The target was a bacterial DUF5615 domain-containing protein: MKVLLDECVPRKFAALLPGHSVTTVVQAGWKGIANGELLKTASENFDVFISVDRNISFQLNVYAVPVAIIVIHSLSTRLKDIQKFAPAVLKILEQPLTKNFYHVGD

The starting antibody Fv, numbered sequentially along each chain: VH: EVQLVESGGGLVQPGGSLRLSCAASGFTFSKYDMHWVRQAPGKGLEWVSAINADGDPTYYADSVKGRFTISRDNSKNTLYLQMNSLRAEDTAVYYCARLISISNGIITYNAVWGQGTLVTVSS VL: DIQMTQSPSSLSASVGDRVTITCQASQDIDEDVNWYQQKPGKAPKLLIYDSTKLQTGVPSRFSGSGSGTDFTFTISSLQPEDIATYYCQQDHDEKFTFGQGTKVEIK

Backbone model:
């Protein structure tokens, strides 16, 4: 799948997703863009967006979800604290996805 | 054998311009982000600029932003640094480098450096 | 930008001594620190990546530790061939900033 990592996801999380084309928001040239605008732009070239911002569903209340979104729930967003969720993320990526929220973590 | 070879260094007056080249061989150049790192005589390493494998985005140290332009030609396996408005403090050996990077779920653990090219900015 | 503050700037030690070099990041950078060795007139050589991981072919007397903002590089038993300048470098963001370097000499 073509995966886009949100700006706040540690960029080295990409190394834990073998078999997928992973790009960060920064690598795409979209640093600092608000989530609503970002997701509309991302939906044209990406299959899934991965975020650590658990408020993203509230921020998108008034818009249709334009792309599948995986939200990682963790007390810390450091790689060492979220890397344990990579197997669960991979499991989600290996199935047909709908334009909806998928939740991983605590 | 993985190699990086810099060229284009020399003596230039303040306010002048210079273009550095780096010829890459022994690896698939178009798959890797590339960097310029410099070292003033008797001083430490200073990161200067980076360019994504596809040529965009580019990144610059604040000390060179607006004066230097990194670019690449993936068909020629060549990295470039266009240096404009040169200052005495830009005097350094300039290294071309493939540093540790993460792309497409793969970590590149091998750091590869050229031998450097000297740029001297002096009246 | 993320600043890397390395100390000491130089040190002198005897063969067989344990040598310790520290590096402090201006923000939390996880474990995203690499350590390089540079001998005079040569390009830098990678020794340690991701704070603690030994590069292939690097002697086991070299090690690294730390996470967050505080990082340590250690030579467990200094050898004559370890005379060099050592640099920490962060790869947490896109601007791969270096520490100021530590010159290691044999006394």
């Amino acid at each position: 799948m073509k995966v886009l990592l949100d700006e706040c996801v540690p960029r080295k999380f990409a190394a834990l997703l073998p078999g997928h084309s992973v790009t960060t928001v920064v690598q795409a040239g979209w640093k600092g863009i608000a989530n609503g605008e970002l997701l509309k732009t991302a939906s044209e070239n990406f299959d899934v967006f991965i975020s650590v911002d658990r408020n993203i569903s509230f921020q998108l209340n008034v818009y249709a979800v334009p792309v599948a979104i995986i939200v990682i729930h963790s007390l810390s967003t450091r790689l060492k604290d979220i890397q344990k969720f990579a197997p669960a993320v991979l499991k989600i990526l290996e199935q047909p996805l709908t334009k909806n929220f998928y939740h991983v973590g605590d | 054998e993985v190699q990086l070879v810099e060229s284009g260094g020399g003596l230039v007056q303040p306010g002048g311009s210079l273009r550095l080249s780096c010829a890459a061989s022994g690896f698939t150049f178009s798959k890797y982000d590339m960097h310029w790192v410099r070292q003033a005589p008797g001083k430490g390493l200073e990161w200067v600029s980076a360019i994504n494998a596809d040529g965009d985005p580019t990144y610059y140290a604040d000390s060179v932003k607006g004066r230097f332009t990194i670019s690449r030609d993936n068909s020629k396996n060549t990295l470039y640094l266009q240096m404009n408005s040169l200052r005495a403090e830009d005097t350094a050996v300039y290294y071309c480098a493939r540093l540790i990077s993460i792309s497409n779920g793969i970590i590149t653990y091998n750091a590869v450096w050229g031998q450097g090219t000297l740029v001297t900015v002096s009246s | 930008d993320i600043q890397m503050t390395q100390s000491p700037s130089s040190l002198s030690a005897s063969v067989g001594d344990r040598v310790t070099i520290t590096c402090q990041a201006s923000q939390d950078i996880d474990e995203d620190v690499n350590w390089y060795q540079q001998k005079p007139g040569k390009a830098p050589k990678l020794l340690i990546y991701d704070s603690t991981k030994l590069q292939t072919g690097v002697p086991s007397r070299f090690s690294g530790s730390g996470s967050g903002t505080d990082f340590t590089f250690t030579i467990s038993s200094l050898q004559p061939e370890d005379i060099a300048t050592y640099y920490c470098q962060q790869d947490h963001d896109e601007k791969f900033t270096f520490g100021q370097g530590t010159k290691v000499e044999i006394k």

All structures here are computer models, and every effect on binding was predicted from them rather than measured.

## Trial 1: Four mutations across both chains

Heavy P57→F and I100→M came together with light D30→E and E94→D. P57 had rested against target Q27, and I100 had no stable contact. D30 had touched target R78 and hydrogen-bonded to the L79 backbone, while E94 lay against target V26.

The set was predicted to improve binding and became the current lead. D94 formed a salt bridge with target R11 and a hydrogen bond to Q27, plausibly better partners for a carboxylate than a nonpolar valine. F57 spread across target T23, Q27 and A28, M100 grazed R11 and K12, and E30 kept its predecessor's contacts. Any of the four could have contributed.

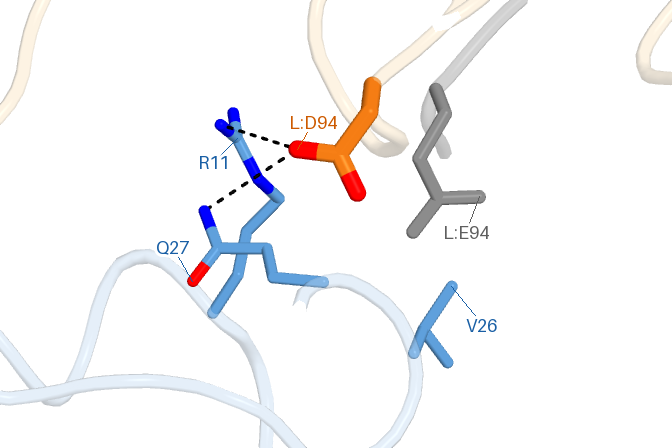
Light E94→D beside target R11, V26 and Q27, with the old side chain gray, the new one orange and target residues blue. Only one of the repeated predictions is pictured each time, with dashes for its possible hydrogen bonds; the discussion ignores those that don't recur across predictions.

## Trial 2: Valine and proline

Heavy F57→V shrank the side chain covering target T23, Q27 and A28. Light D32→P replaced an aspartate that pressed against target K12 and formed a salt bridge with it.

Together they were predicted to impair binding severely, and the binder could not be placed reliably. Proline cannot pair with lysine's charge and may have distorted CDR-L1, while valine offers less surface than phenylalanine.

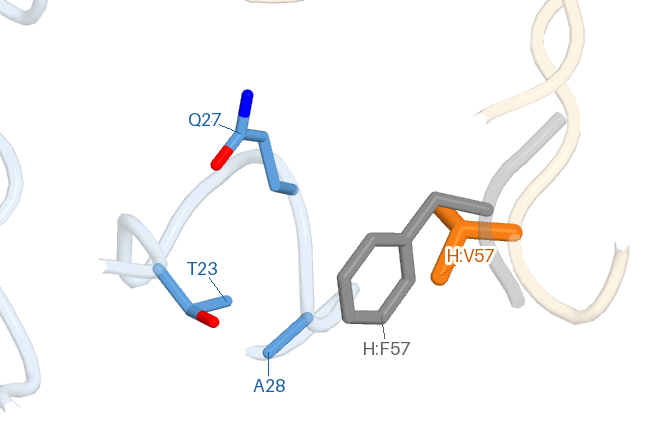
Heavy F57→V, overlaid on the current lead's pose near target T23, Q27 and A28.

## Trial 3: Moving charges around

This trial combined heavy F57→E and Y109→N with light E31→L and D91→P. F57 had covered the patch around target Q27, Y109 had hydrogen-bonded to target K12, and E31 had paired with target R78. D91 had a salt bridge to K12 and a backbone hydrogen bond to R11.

The predicted result was a large impairment of binding, with no dependable model of the complex. Removing two acids that faced positive residues, and changing two of K12's partners at once, probably cost too much.

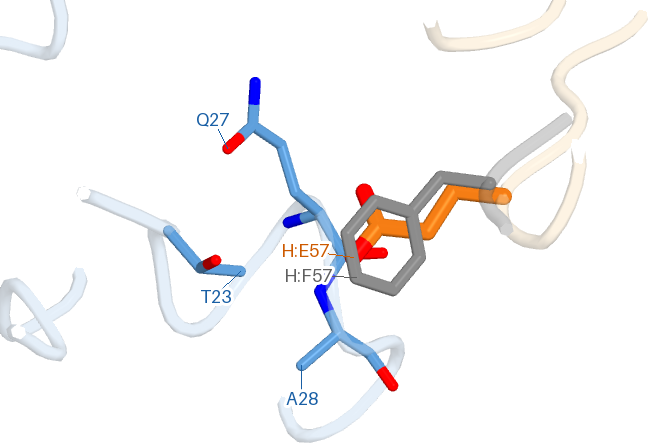
Heavy F57→E, overlaid on the current lead's pose near target T23, Q27 and A28.

## Trial 4: Smaller nonpolar side chains

Heavy F57→A removed the ring lying on target T23, Q27 and A28. Heavy I102→V trimmed a CDR-H3 residue nestled against target K12, A14 and A15.

Binding was predicted to be strongly impaired. The binder shifted, A57 had no lasting contact, V102 moved to target L16, and light E30 lost its hydrogen bond to the L79 backbone. The larger side chains may have helped hold the binder in register.

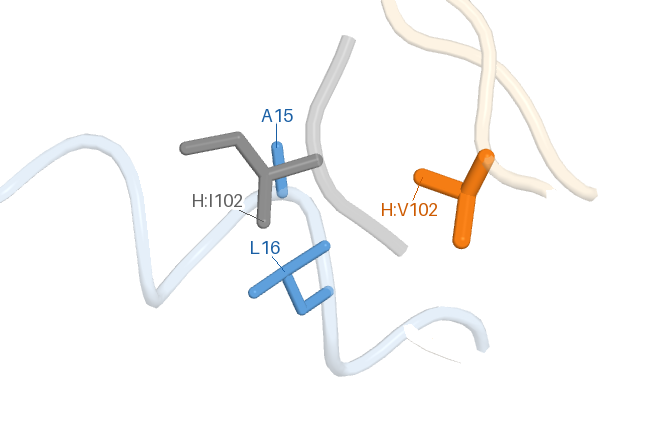
Heavy I102→V near target A15 and L16, with the earlier binder overlaid on the variant's pose.

## Trial 5: Two lightly engaged positions

Heavy I106→R and light D93→S changed residues that only brushed the target, at A15 and R11 respectively.

This pair was predicted to improve binding, and both mutations entered the current lead. R106 still only skimmed A15, but S93 hydrogen-bonded to R11 through its backbone, as did neighboring light H92. Heavy Y59 also gained a hydrogen bond to target Q27. Serine may have let CDR-L3 settle around R11, although its effect was not separated from the arginine's.

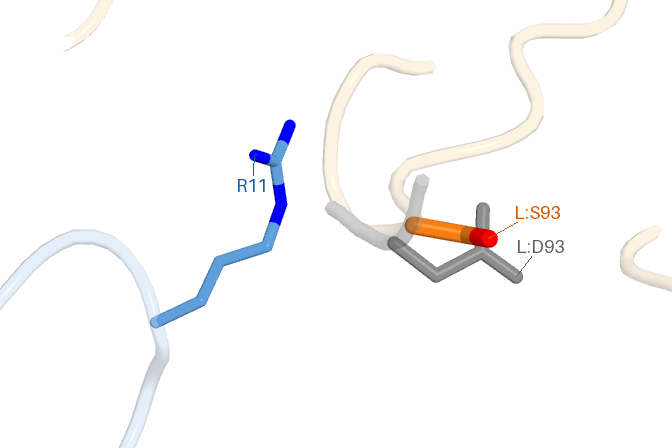
Light D93→S beside target R11.

## Trial 6: Tyrosine and glycine

Heavy I102→Y put an aromatic ring where isoleucine had met target K12, A14 and A15. Light S93→G altered a residue whose backbone bonded to target R11.

The prediction was for greatly impaired binding, and no trustworthy pose emerged. Tyrosine may have been too bulky against the target helix. Glycine can make the same backbone bond as serine, but its flexibility could have loosened the loop.

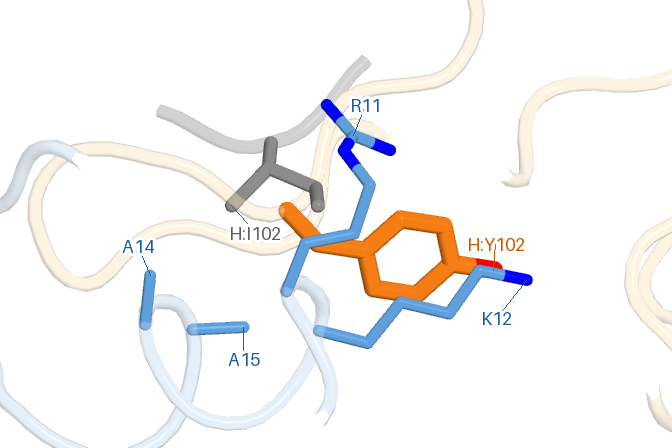
Heavy I102→Y near target R11, K12, A14 and A15.

## Trial 7: Arginine out, arginine in

Heavy R106→G removed a side chain at the edge of target A15. Light E30→R reversed the charge of a residue that touched target R78 and bonded to the L79 backbone.

These mutations were predicted to impair binding substantially. R30 turned to target P10 and the C8 backbone, and light E31 lost a salt bridge with target K80. G106 gained a backbone-to-backbone hydrogen bond with A15. A likely problem was the new positive charge close to R78 and K80.

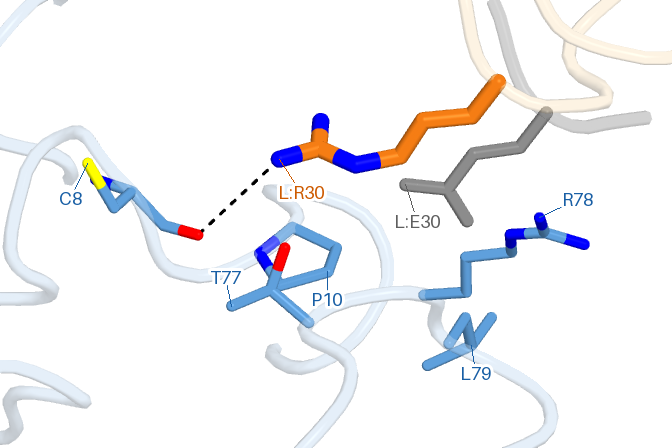
Light E30→R among target C8, P10, T77, R78 and L79.

## Trial 8: Methionine and glutamate

Heavy F57→M replaced the ring then touching target T23 and Q27. Light D28→E lengthened an acid paired with target R78.

Predicted binding was essentially unchanged, so the current lead stayed. M57 still lay against Q27, and E28 kept the salt bridge. Q27 exchanged its hydrogen bond with heavy Y59 for one with light D94. Both substitutions preserved the general chemistry, which was probably enough at these positions.

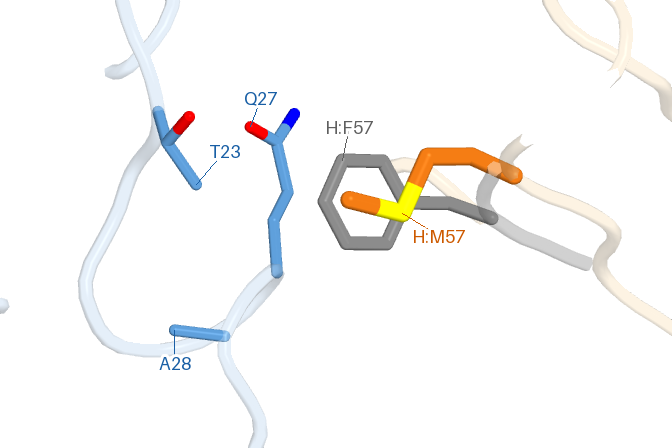
Heavy F57→M near target T23, Q27 and A28.

## Trial 9: Proline and a shorter acid

Heavy Y109→P replaced a hydrogen-bond partner of target K12. Light E31→D shortened an acid that bridged target R78 and K80 and also leaned on K80.

A large impairment of binding was predicted. D31 retained both salt bridges, though it no longer lay against K80. P109 had no consistent contact, heavy M100 came away from K12, and heavy I102 left target A14. That pattern suggests proline disturbed CDR-H3, though the shorter acid may have mattered too.

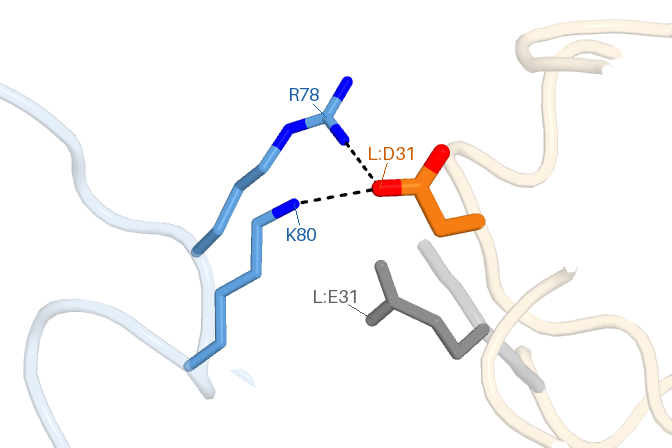
Light E31→D beside target R78 and K80.

## Trial 10: More bulk in CDR-H3

Heavy I102→Y was paired with heavy G105→M. I102 had contacted target K12, A14 and A15, while G105 passed lightly over target A14, A15, L17 and P18.

The pair was predicted to impair binding sharply. Y102 kept only A15, M105 just reached target L16, and light S67 lost its hydrogen bond to target R78. The loop seemed to have little room for added bulk, although neither trial with Y102 tested it alone.

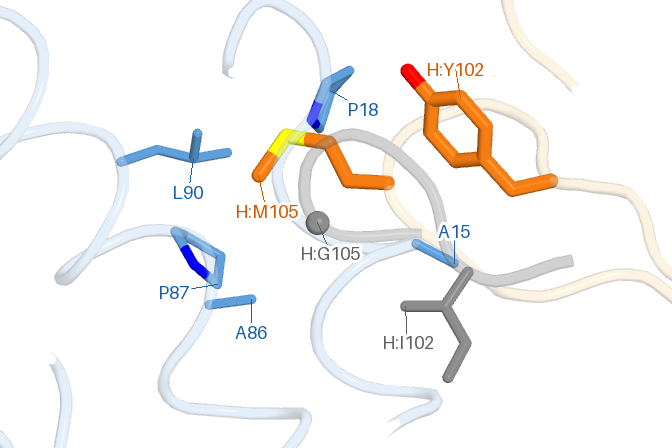
Heavy I102→Y and G105→M near target A15, P18, A86, P87 and L90, with the earlier binder overlaid on the variant's pose.

## Trial 11: Longer side chains in CDR-L3

Light D91→E and S93→L changed two residues whose backbones bonded to target R11. D91 also formed a salt bridge with target K12.

This was predicted to impair binding, though more moderately. E91 kept both interactions and also rested against K12. L93 lost its bond to R11, and heavy Y59 lost its bond to target Q27. Leucine's fit in the loop was the more apparent suspect, but the extra length of E91 could not be excluded.

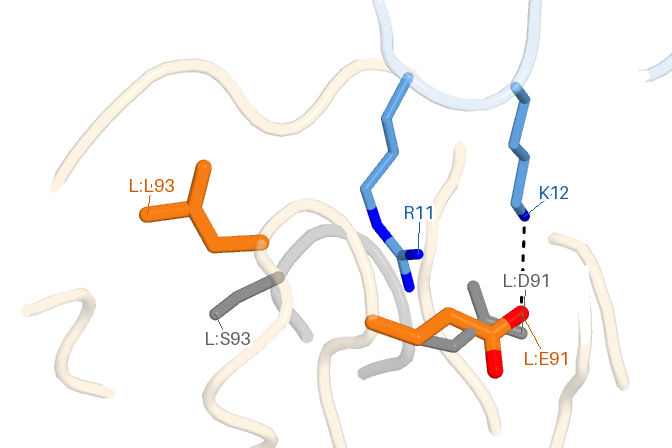
Light D91→E and S93→L beside target R11 and K12.

## Trial 12: Replacing two aromatics

Heavy Y59→D replaced a tyrosine hydrogen-bonded to target Q27. Light F96→A removed a ring that barely reached target R11.

The two were predicted to improve binding and were carried into the current lead. Neither new residue held a stable contact. Light D94 gained a hydrogen bond to Q27, and heavy F57 lost touch with target T23. These contacts did not explain the gain, particularly as Q27 had made the same exchange of partners in trial 8.

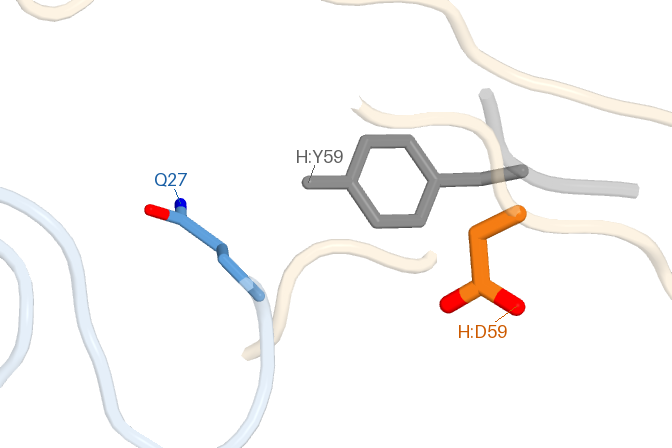
Heavy Y59→D near target Q27.

## Trial 13: Revisiting starting residues

Heavy F57→P and light E30→D, S93→D and D94→E restored four original residues. F57 had touched target Q27, and E30 had engaged target R78 and the L79 backbone. S93 had bonded to target R11, and D94 to both R11 and Q27.

Binding was predicted to be greatly impaired. P57 had no firm contact, and E94 returned to target V26, giving up both polar partners. Heavy I102 lost target A15, and light E31 lost its bridge to K80. Since D30 gained a salt bridge with R78 and D93 kept the backbone bond, positions 57 and 94 looked the likelier causes.

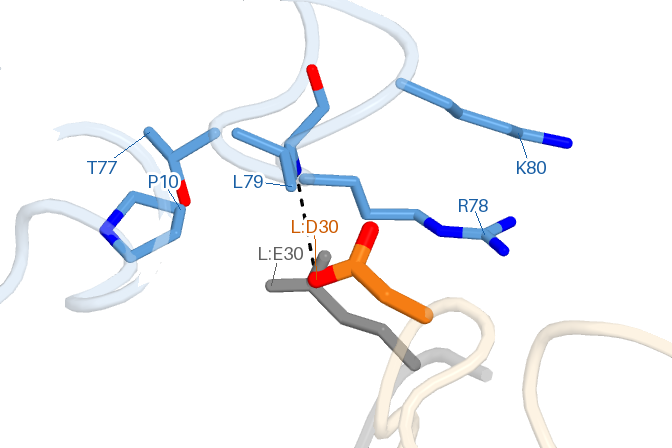
Light E30→D among target P10, T77, R78, L79 and K80.

## Trial 14: Four polar positions

Heavy Y109→P and light D50→S replaced a hydrogen-bond partner and a salt-bridge partner of target K12. Light E31→I changed the acid paired with target K80, and light D94→F changed the one engaging target R11 and Q27.

The combination was predicted to impair binding severely. P109, S50 and I31 had no persistent contacts, and F94 only grazed R11 and Q27. With three salt bridges gone, the binder probably matched this positively charged surface much less well.

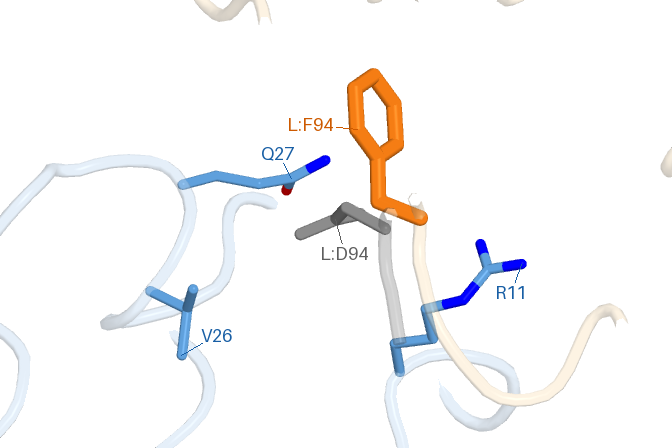
Light D94→F near target R11, V26 and Q27.

## Trial 15: Two light-chain aspartates

Light D28→A replaced an acid paired with target R78. Light D91→G replaced one that bridged to target K12 and bonded to R11 through its backbone.

Here the prediction was a major impairment of binding, with the binder's position left uncertain. Glutamate had preserved the salt bridge at each position in earlier trials, whereas alanine and glycine carry no charge. Glycine may also have made CDR-L3 too flexible.

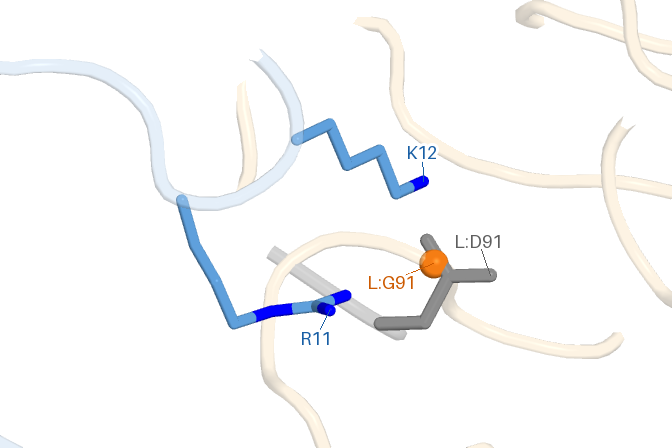
Light D91→G near target R11 and K12.

## The best design and what the target favors

The best design came from trial 12. It carried heavy P57→F, Y59→D, I100→M and I106→R, with light D30→E, D93→S, E94→D and F96→A. Its interface was modelled confidently, and it was predicted to bind far better than the start.

Its sequence: VH: EVQLVESGGGLVQPGGSLRLSCAASGFTFSKYDMHWVRQAPGKGLEWVSAINADGDFTDYADSVKGRFTISRDNSKNTLYLQMNSLRAEDTAVYYCARLMSISNGRITYNAVWGQGTLVTVSS VL: DIQMTQSPSSLSASVGDRVTITCQASQDIEEDVNWYQQKPGKAPKLLIYDSTKLQTGVPSRFSGSGSGTDFTFTISSLQPEDIATYYCQQDHSDKATFGQGTKVEIK

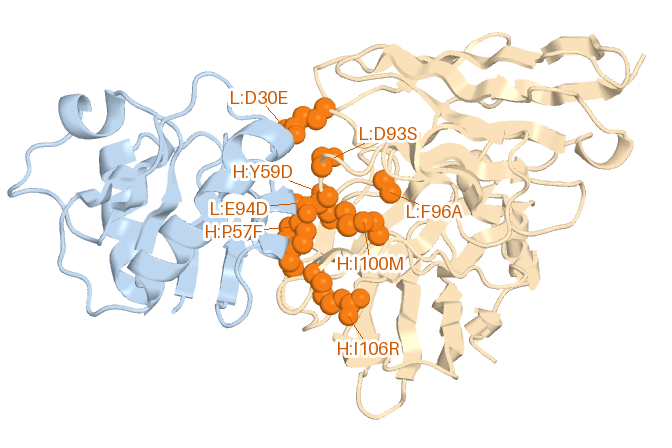
The final complex, with the target pale blue, the binder pale orange and side chains that differ from the start shown as orange spheres.

Above all, the predictions favored acidic light-chain residues facing the target's positive charges. Target K12 was held by light D32, D50 and D91, plus a hydrogen bond from heavy Y109. Target R11 took a salt bridge from light D94, which also reached Q27, and backbone hydrogen bonds from light D91, H92 and S93. Along target R78, L79 and K80, the favored partners were acids at light 28, 30 and 31, supported by light S67.

The heavy chain supplied the nonpolar fit. The models favored isoleucine-sized side chains at heavy 102 and 107 against the helix around target K12 and A15, and a sizable nonpolar residue, phenylalanine or methionine, at heavy 57 over Q27.

Because mutations always came in groups, the warnings apply to patterns more than to single residues. The predictions argued against removing or reversing the acids that form these contacts, putting proline in the contact loops, adding bulk at heavy 102 and 105, and shrinking heavy 57.